Student: The target is an AlpA family transcriptional regulator from the Terrabacteria group, with this sequence: MTTSALRPALTAVDIGERLSLNRTSVYRLFSRKNHPLPHVRTGDTGVRVQADTFERWLREEEQMSVGATTSRRRA
The starting binder is a nanobody, numbered straight along its chain: QVQLQESGGGLVQAGGSLRLSCAASGSIGDFSIFTWYRQAPGKQREWVATMVGRKSPRYASSVEGRFTLSRDNAKNTVYLQMNSLKPEDTAVYYCNLRDDDGQYWGQGTQVTVSS

The predicted pose of the binder on its target:
């Protein structure tokens, strides 16, 4: 068996524990206009995020503004 | 409207330490994402460290083990403790905050590490 195939999806509670955020703040990450955290809704209030998706989203946040100054000013 | 103010930069000899601060004013929430970037002359801006939420900071491999990012929630301030500084760390360090609708930049603080 492979560990990546068996990793359970993260809930909003799981994400809040990892980031030390309350539920309201986690849902704001889901609903941001700029670079929202990808998620799948389950039922009325449930949310699931794959662990690989969360890790990729974190790396994207890190790199979001690396080239911002140079790209706007280049001829 | 959020305003960011960096402080704590300066000149230090290799092996030394500095602590940078980035204080945010205005209305921000716990979900705001703080990032330090740096830019040396003639180079592209590079990522240094990011705090998503209140804990679990992440670091570029070039600074991991030497730099520590922390947050003072009462003051809406993040700190970058920089130890074992090297000449390669010489750059202008910028604080960035991303929230629901956009991002904000400080004006930068110069760090110069002499050999």
């Amino acid at each position: 068996m492979t560990t990546s195939a068996l990793r359970p999806a993260l809930t909003a509670v799981d994400i809040g524990e990892r980031l030390s955020l309350n539920r309201t703040s986690v849902y704001r990450l889901f609903s941001r206009k700029n670079h929202p955290l990808p998620h799948v809704r389950t039922g009325d209030t449930g949310v699931r995020v794959q662990a690989d998706t969360f890790e990729r989203w974190l790396r994207e946040e890190e790199q979001m503004s690396v080239g911002a100054t140079t790209s706007r000013r280049r001829a | 409207q959020v305003q960011l103010q960096e402080s704590g930069g300066g000149l230090v000899q290799a092996g030394g330490s500095l602590r940078l601060s980035c204080a945010a004013s205005g209305s921000i929430g716990d979900f705001s994402i703080f990032t330090w970037y740096r830019q040396a002359p003639g180079k592209q801006r590079e990522w240094v460290a990011t705090m998503v939420g209140r804990k679990s900071p992440r670091y570029a491999s070039s600074v991991e083990g030497r730099f520590t990012l922390s947050r003072d929630n009462a003051k809406n301030t993040v700190y970058l403790q920089m130890n074992s500084l090297k000449p390669e760390d010489t750059a202008v360090y910028y604080c960035n905050l991303r929230d629901d609708d956009g991002q904000y930049w400080g004006q930068g603080t110069q760090v110069t590490v002499s050999s």
Every structure and every shift in binding discussed here is a computer prediction, and no experiment has checked any of them. The first variant carries two changes, F31Q in CDR1 and S56W in CDR2. How does it compare with the start?

Tutor: Predicted binding is stronger, so this variant becomes the running best. F31 lies against S25 and R28 on a target helix; Q31 covers the same two and also reaches L29. S56 hydrogen-bonds to the backbone of the target's R18, whereas W56 gives that up and rests on R18 and L19. A broad aromatic ring plausibly suits that greasy patch better than a small hydroxyl does, but the two changes arrive together, so neither can claim the gain yet.

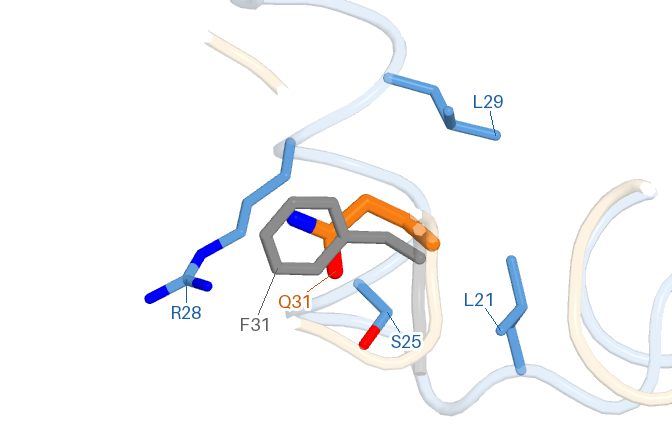
F31Q, with the old side chain gray, the new one orange and target residues L21, S25, R28 and L29 blue. Here and below, any dashes link polar atoms that lie close in one sampled model; only those that persist from model to model count as bonds in the text.

Student: On top of that, take I33H in CDR1 with G53K in CDR2. I33 sits against the target's W57 and E61, and G53 only just grazes L19 and L21. What happens?

Tutor: Predicted binding is much weaker, and the running best stands. The model can't place this variant reliably, so there are no new contacts to read. One possible reason is polarity: histidine is a less natural partner for W57 than isoleucine, and lysine brings a charge towards two leucines. Which change does the harm, or whether both do, remains open.

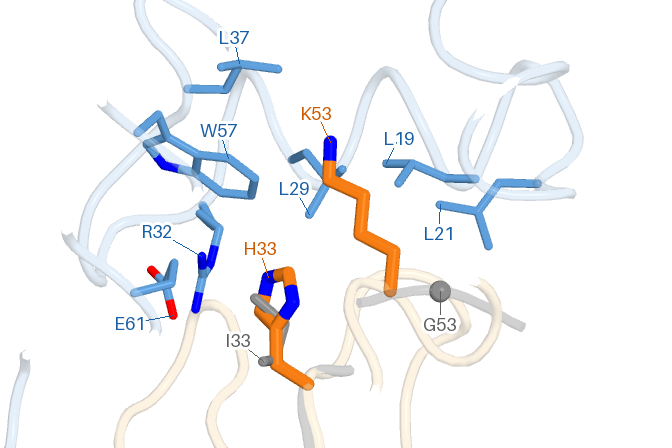
I33H and G53K laid onto the earlier design's pose, near target residues L19, L21, L29, R32, L37, W57 and E61.

Student: Now a single change in CDR3, D100P. In the running best, D100 lies beside the target's R28 and R32, and its backbone hydrogen-bonds with the backbones of K33 and N34. Does proline work there?

Tutor: By the score it is far inferior, so D100 stays. Again the model finds no dependable placement. The likely trouble is lost charge: aspartate is negative and sits among positive target residues, while proline has no charge to offer them.

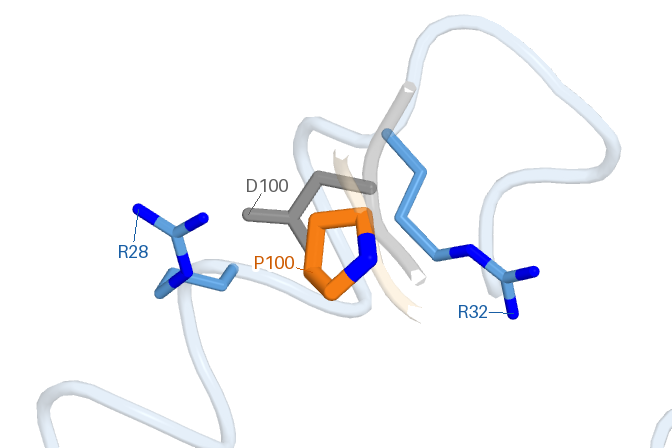
D100P beside target residues R28 and R32.

Student: What about V52I in CDR2? V52 touches the target's L19, W57 and L58.

Tutor: Predicted binding is essentially unchanged, so the variant is not carried forward. I52 touches the same three residues. Valine and isoleucine are both greasy and differ by one carbon, which probably explains why this pocket hardly distinguishes them.

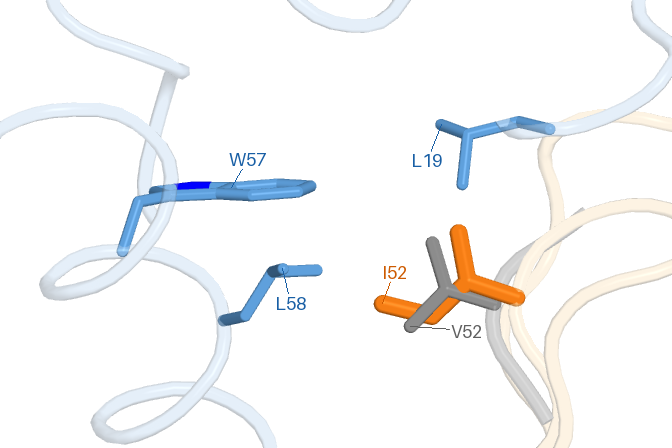
V52I near target residues L19, W57 and L58.

Student: Next is P57K, also in CDR2. P57 has no steady contact with the target, so does changing it matter at all?

Tutor: It does: predicted binding is improved, and P57K joins the running best. Yet K57 has no steady contact either. Elsewhere, Y37 regains a hydrogen bond to the backbone of the target's S65, while Q44 loses touch with G67 and V52 with W57. That is a mixed exchange, and the contacts don't explain the gain.

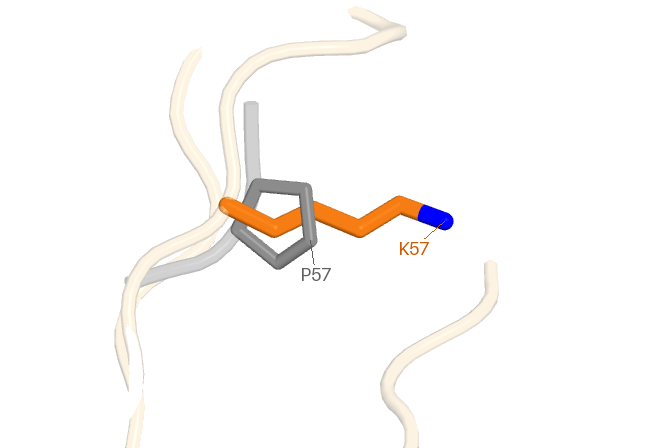
P57K, at a position with no target residue close enough to be drawn.

Student: W56 came in alongside F31Q. Suppose W56S puts the original serine back while everything else stays. W56 now rests on the target's L19 and L58.

Tutor: Computed binding goes down, so W56 is kept. S56 makes only slight contact with R18, L19 and L58, even though R58 of the binder gains a salt bridge with the target's E55. The natural inference is that serine is too small to cover the leucines. This is also the cleaner test that the first variant lacked: tryptophan itself appears to help.

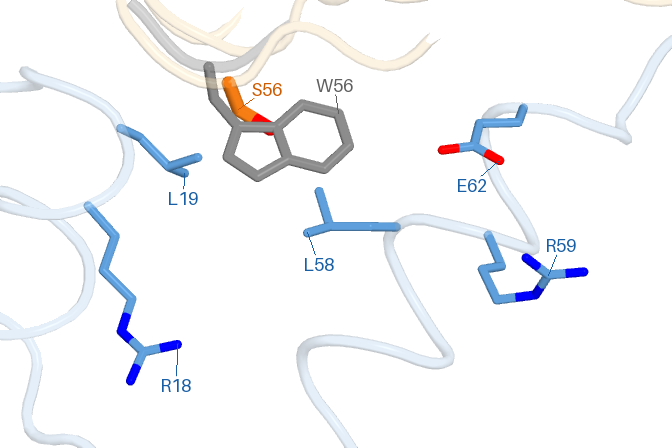
W56S near target residues R18, L19, L58, R59 and E62.

Student: Could a bulkier neighbour make up for that? This variant pairs W56S with V52I, again starting from the running best, where V52 and W56 both touch L19 and L58.

Tutor: Predicted binding is reduced here too, and the running best doesn't move. I52 and S56 both still reach L19, but neither holds L58. Hydrogen bonds from Y37 to the backbone of S65, and between the backbones of R54 and L19, also disappear. One extra carbon at position 52 seems too little to replace a whole aromatic ring.

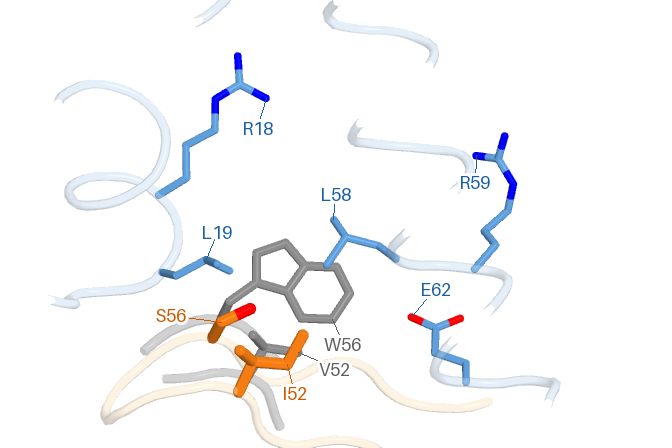
W56S and V52I near target residues R18, L19, L58, R59 and E62.

Student: R58, in CDR2, forms a salt bridge with the target's E62, though it also sits near R59, which has the same charge. What does R58E do?

Tutor: Predicted binding is far weaker, and R58 remains. The model no longer gives a trustworthy placement. The simplest reading is charge: glutamate puts a negative group where the target already presents the negative E62, so attraction probably turns into repulsion.

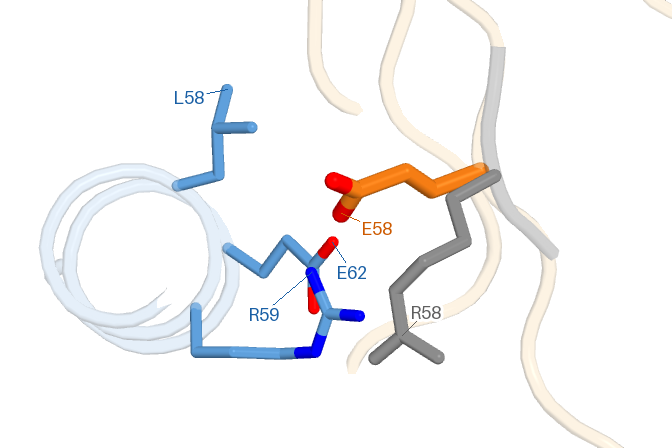
R58E laid onto the earlier design's pose, near target residues L58, R59 and E62.

Student: D100P was tried before P57K was in place. In the present running best, D100 has a salt bridge with the target's R28 and a backbone hydrogen bond with K33. Does proline fare differently now?

Tutor: No, it is again much inferior by the score, and D100 stays. This time the pose can be read, which makes it instructive. P100 keeps the backbone hydrogen bond with K33 but loses the contact and salt bridge with R28. That supports the inference that the acidic side chain matters here, beyond the backbone bond.

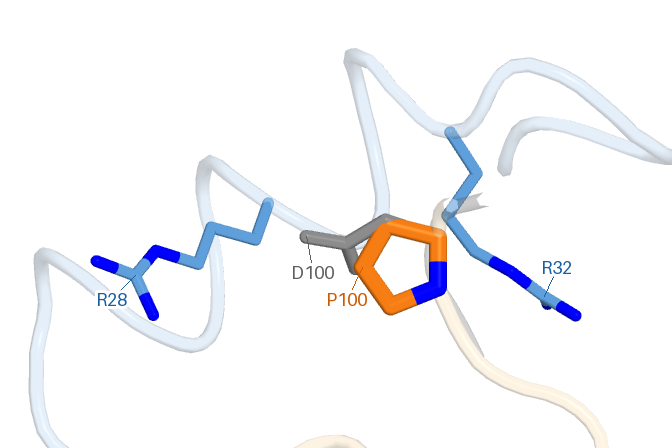
D100P in the later design, beside target residues R28 and R32.

Student: Two changes together next: F34V in CDR1, where F34 has no steady target contact, and R58H in CDR2.

Tutor: Predicted binding is improved, and both changes are carried forward. H58 still lies on the target's E62 and hydrogen-bonds to it, in place of arginine's salt bridge, and it no longer sets a like charge close to R59. V34 stays out of steady contact. Meanwhile, Y37's bond to the backbone of S65 and R54's backbone bond with L19 are lost. The pair can't be divided on this evidence.

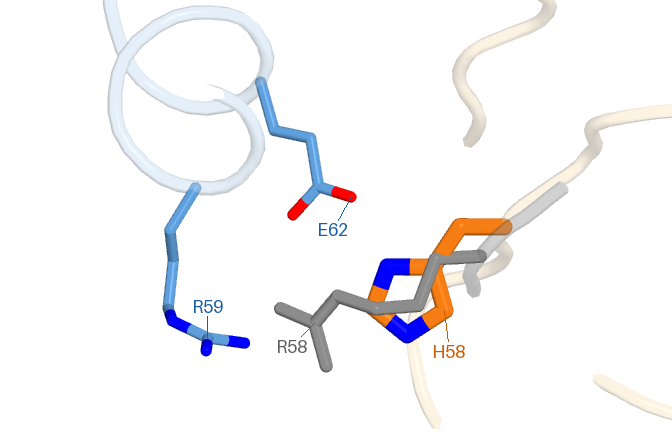
R58H near target residues R59 and E62.

Student: Then H58R should help divide it, since it restores arginine while keeping V34.

Tutor: Computed binding stays about level, so H58 is retained. R58 recovers its salt bridge with E62 and returns to the neighbourhood of R59, while Q44 and R45 both gain contacts with the target's G67. Either side chain can pair with E62, which may be why they come out even. This hints that F34V brought much of the previous gain, though no contact shows how.

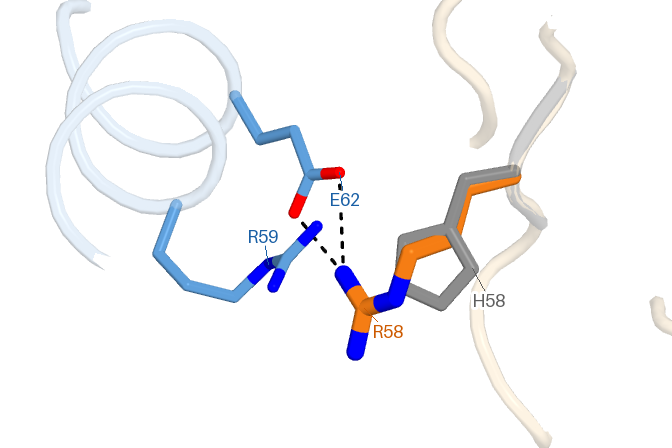
H58R near target residues R59 and E62.

Student: Here are two more CDR2 changes, T50A and G53D. T50 touches the target's E62, and G53 just brushes L21.

Tutor: Predicted binding falls a long way, and the running best holds. No reliable pose emerges. An acidic side chain near L21 is a plausible problem, since charge sits poorly beside leucine, but T50A is present too and the blame can't be assigned.

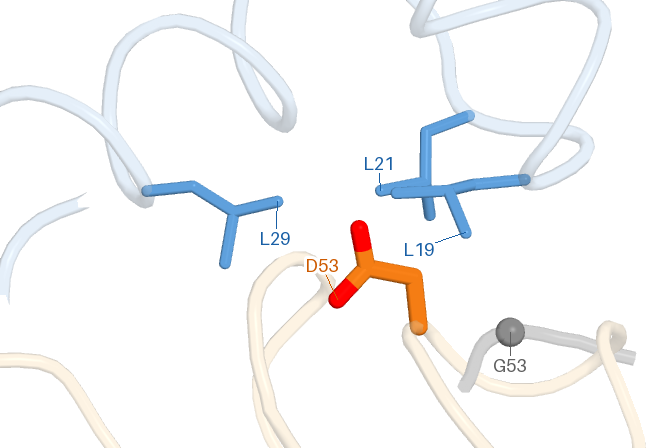
G53D laid onto the earlier design's pose, near target residues L19, L21 and L29.

Student: Position 50 also features in the next variant, as T50K, joined by Q31L in CDR1. Q31 covers the target's S25, R28 and L29.

Tutor: This variant is far inferior by the score, so Q31 and T50 both stay. Once more the placement is unreliable. On charge alone, lysine near E62 might look attractive, so the result is a caution against judging by charge alone. With two changes at once, the contacts don't say which one hurts.

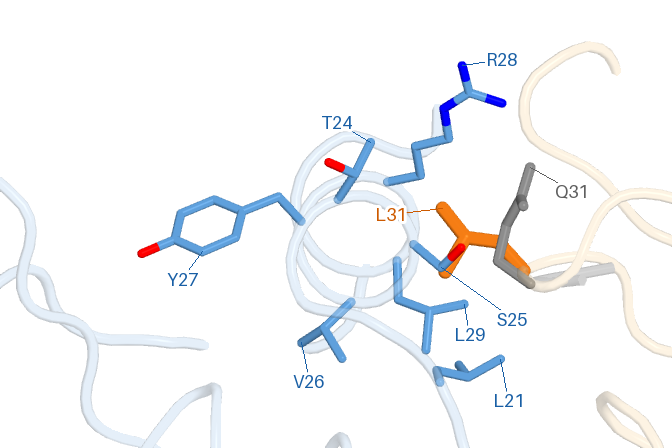
Q31L laid onto the earlier design's pose, near target residues L21, T24, S25, V26, Y27, R28 and L29.

Student: In CDR3, R98 has a salt bridge with the target's E61 and also touches M64, but R32 close by shares its charge. How does R98F do?

Tutor: Predicted binding is much reduced, and R98 is kept. The model settles on no convincing pose. Phenylalanine could still offer bulk to M64, but it can't pair with E61, and that lost charge is the likeliest reason.

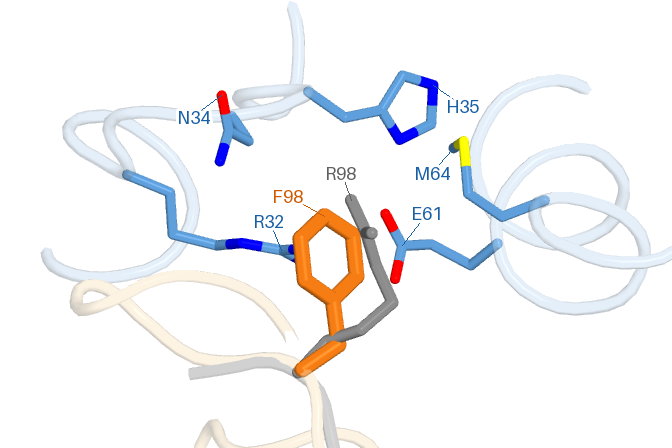
R98F laid onto the earlier design's pose, near target residues R32, N34, H35, E61 and M64.

Student: V52I returns, this time with G29A in CDR1. G29 has no steady target contact, and V52 currently touches L19.

Tutor: Predicted binding is stronger, and both changes enter the running best. A29 still makes no steady contact, and I52 only lightly meets L19, L21 and L58. Q31, though, gains a hydrogen bond to the target's S25. V52I alone made no difference earlier, so G29A may matter, but the design has changed since then and the two aren't separated.

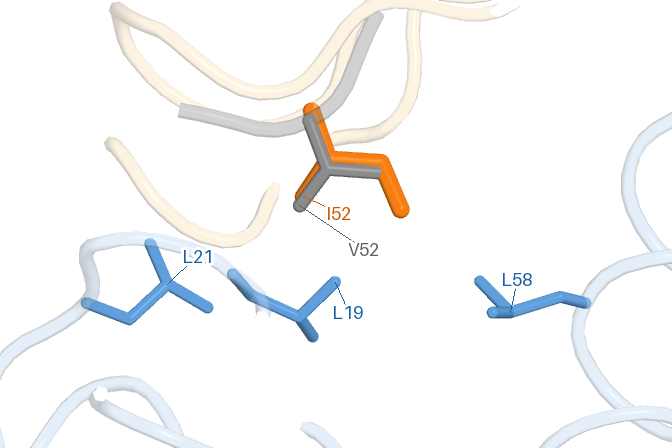
V52I near target residues L19, L21 and L58.

Student: That leaves Q31 both touching S25, R28 and L29 and hydrogen-bonding to S25. What does Q31I do?

Tutor: Computed binding goes down sharply, and Q31 stays. I31 touches the same three residues but can't make the hydrogen bond. D100 also loses its contact with R28 and its backbone bond with K33. A polar side chain seems to suit this spot better than a purely greasy one of similar reach.

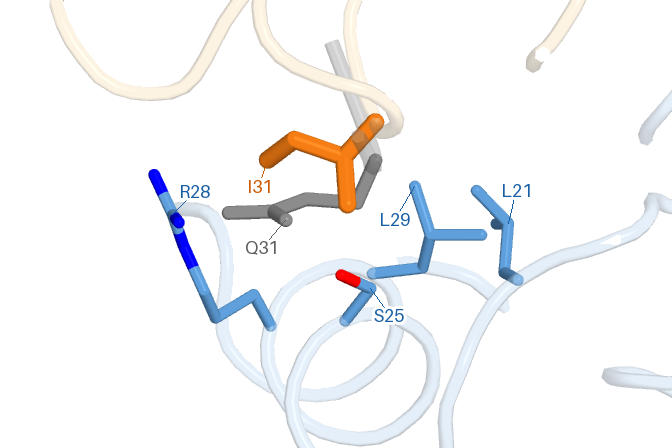
Q31I near target residues L21, S25, R28 and L29.

Student: So which design comes out on top overall?

Tutor: The running best that holds G29A, F31Q, F34V, V52I, S56W, P57K and R58H. Its predicted binding is far stronger than the start's. Its sequence is: QVQLQESGGGLVQAGGSLRLSCAASGSIADQSIVTWYRQAPGKQREWVATMIGRKWKHYASSVEGRFTLSRDNAKNTVYLQMNSLKPEDTAVYYCNLRDDDGQYWGQGTQVTVSS

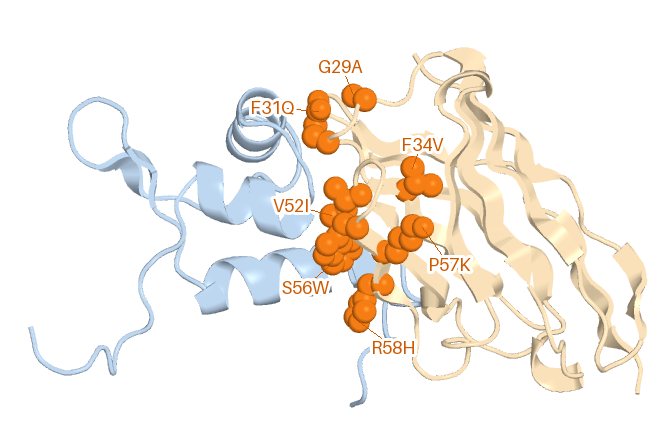
The whole final complex, target pale blue and binder pale orange, with the side chains that differ from the start as orange spheres.

Student: What, then, does this target want from a binder?

Tutor: The predictions favor matching its charges first. Position 100 needs an acid facing R28, and proline fails there twice. Position 98 needs a positive side chain for E61. Position 58 accepts arginine or histidine beside E62, but not glutamate.

Next comes shape. Position 56 favors a broad aromatic over L19 and L58, with serine falling short. Position 52 takes valine or isoleucine about equally. At position 31, glutamine is favored over isoleucine beside S25; leucine also fared badly, but only alongside T50K.

Some advice must stay tentative. Keeping I33, T50 and G53 looks prudent, because every variant that altered them did much worse, though always with two changes at once. Finally, P57K helps without touching the target, and G29A and F34V may do so too, so positions outside the interface deserve testing as well.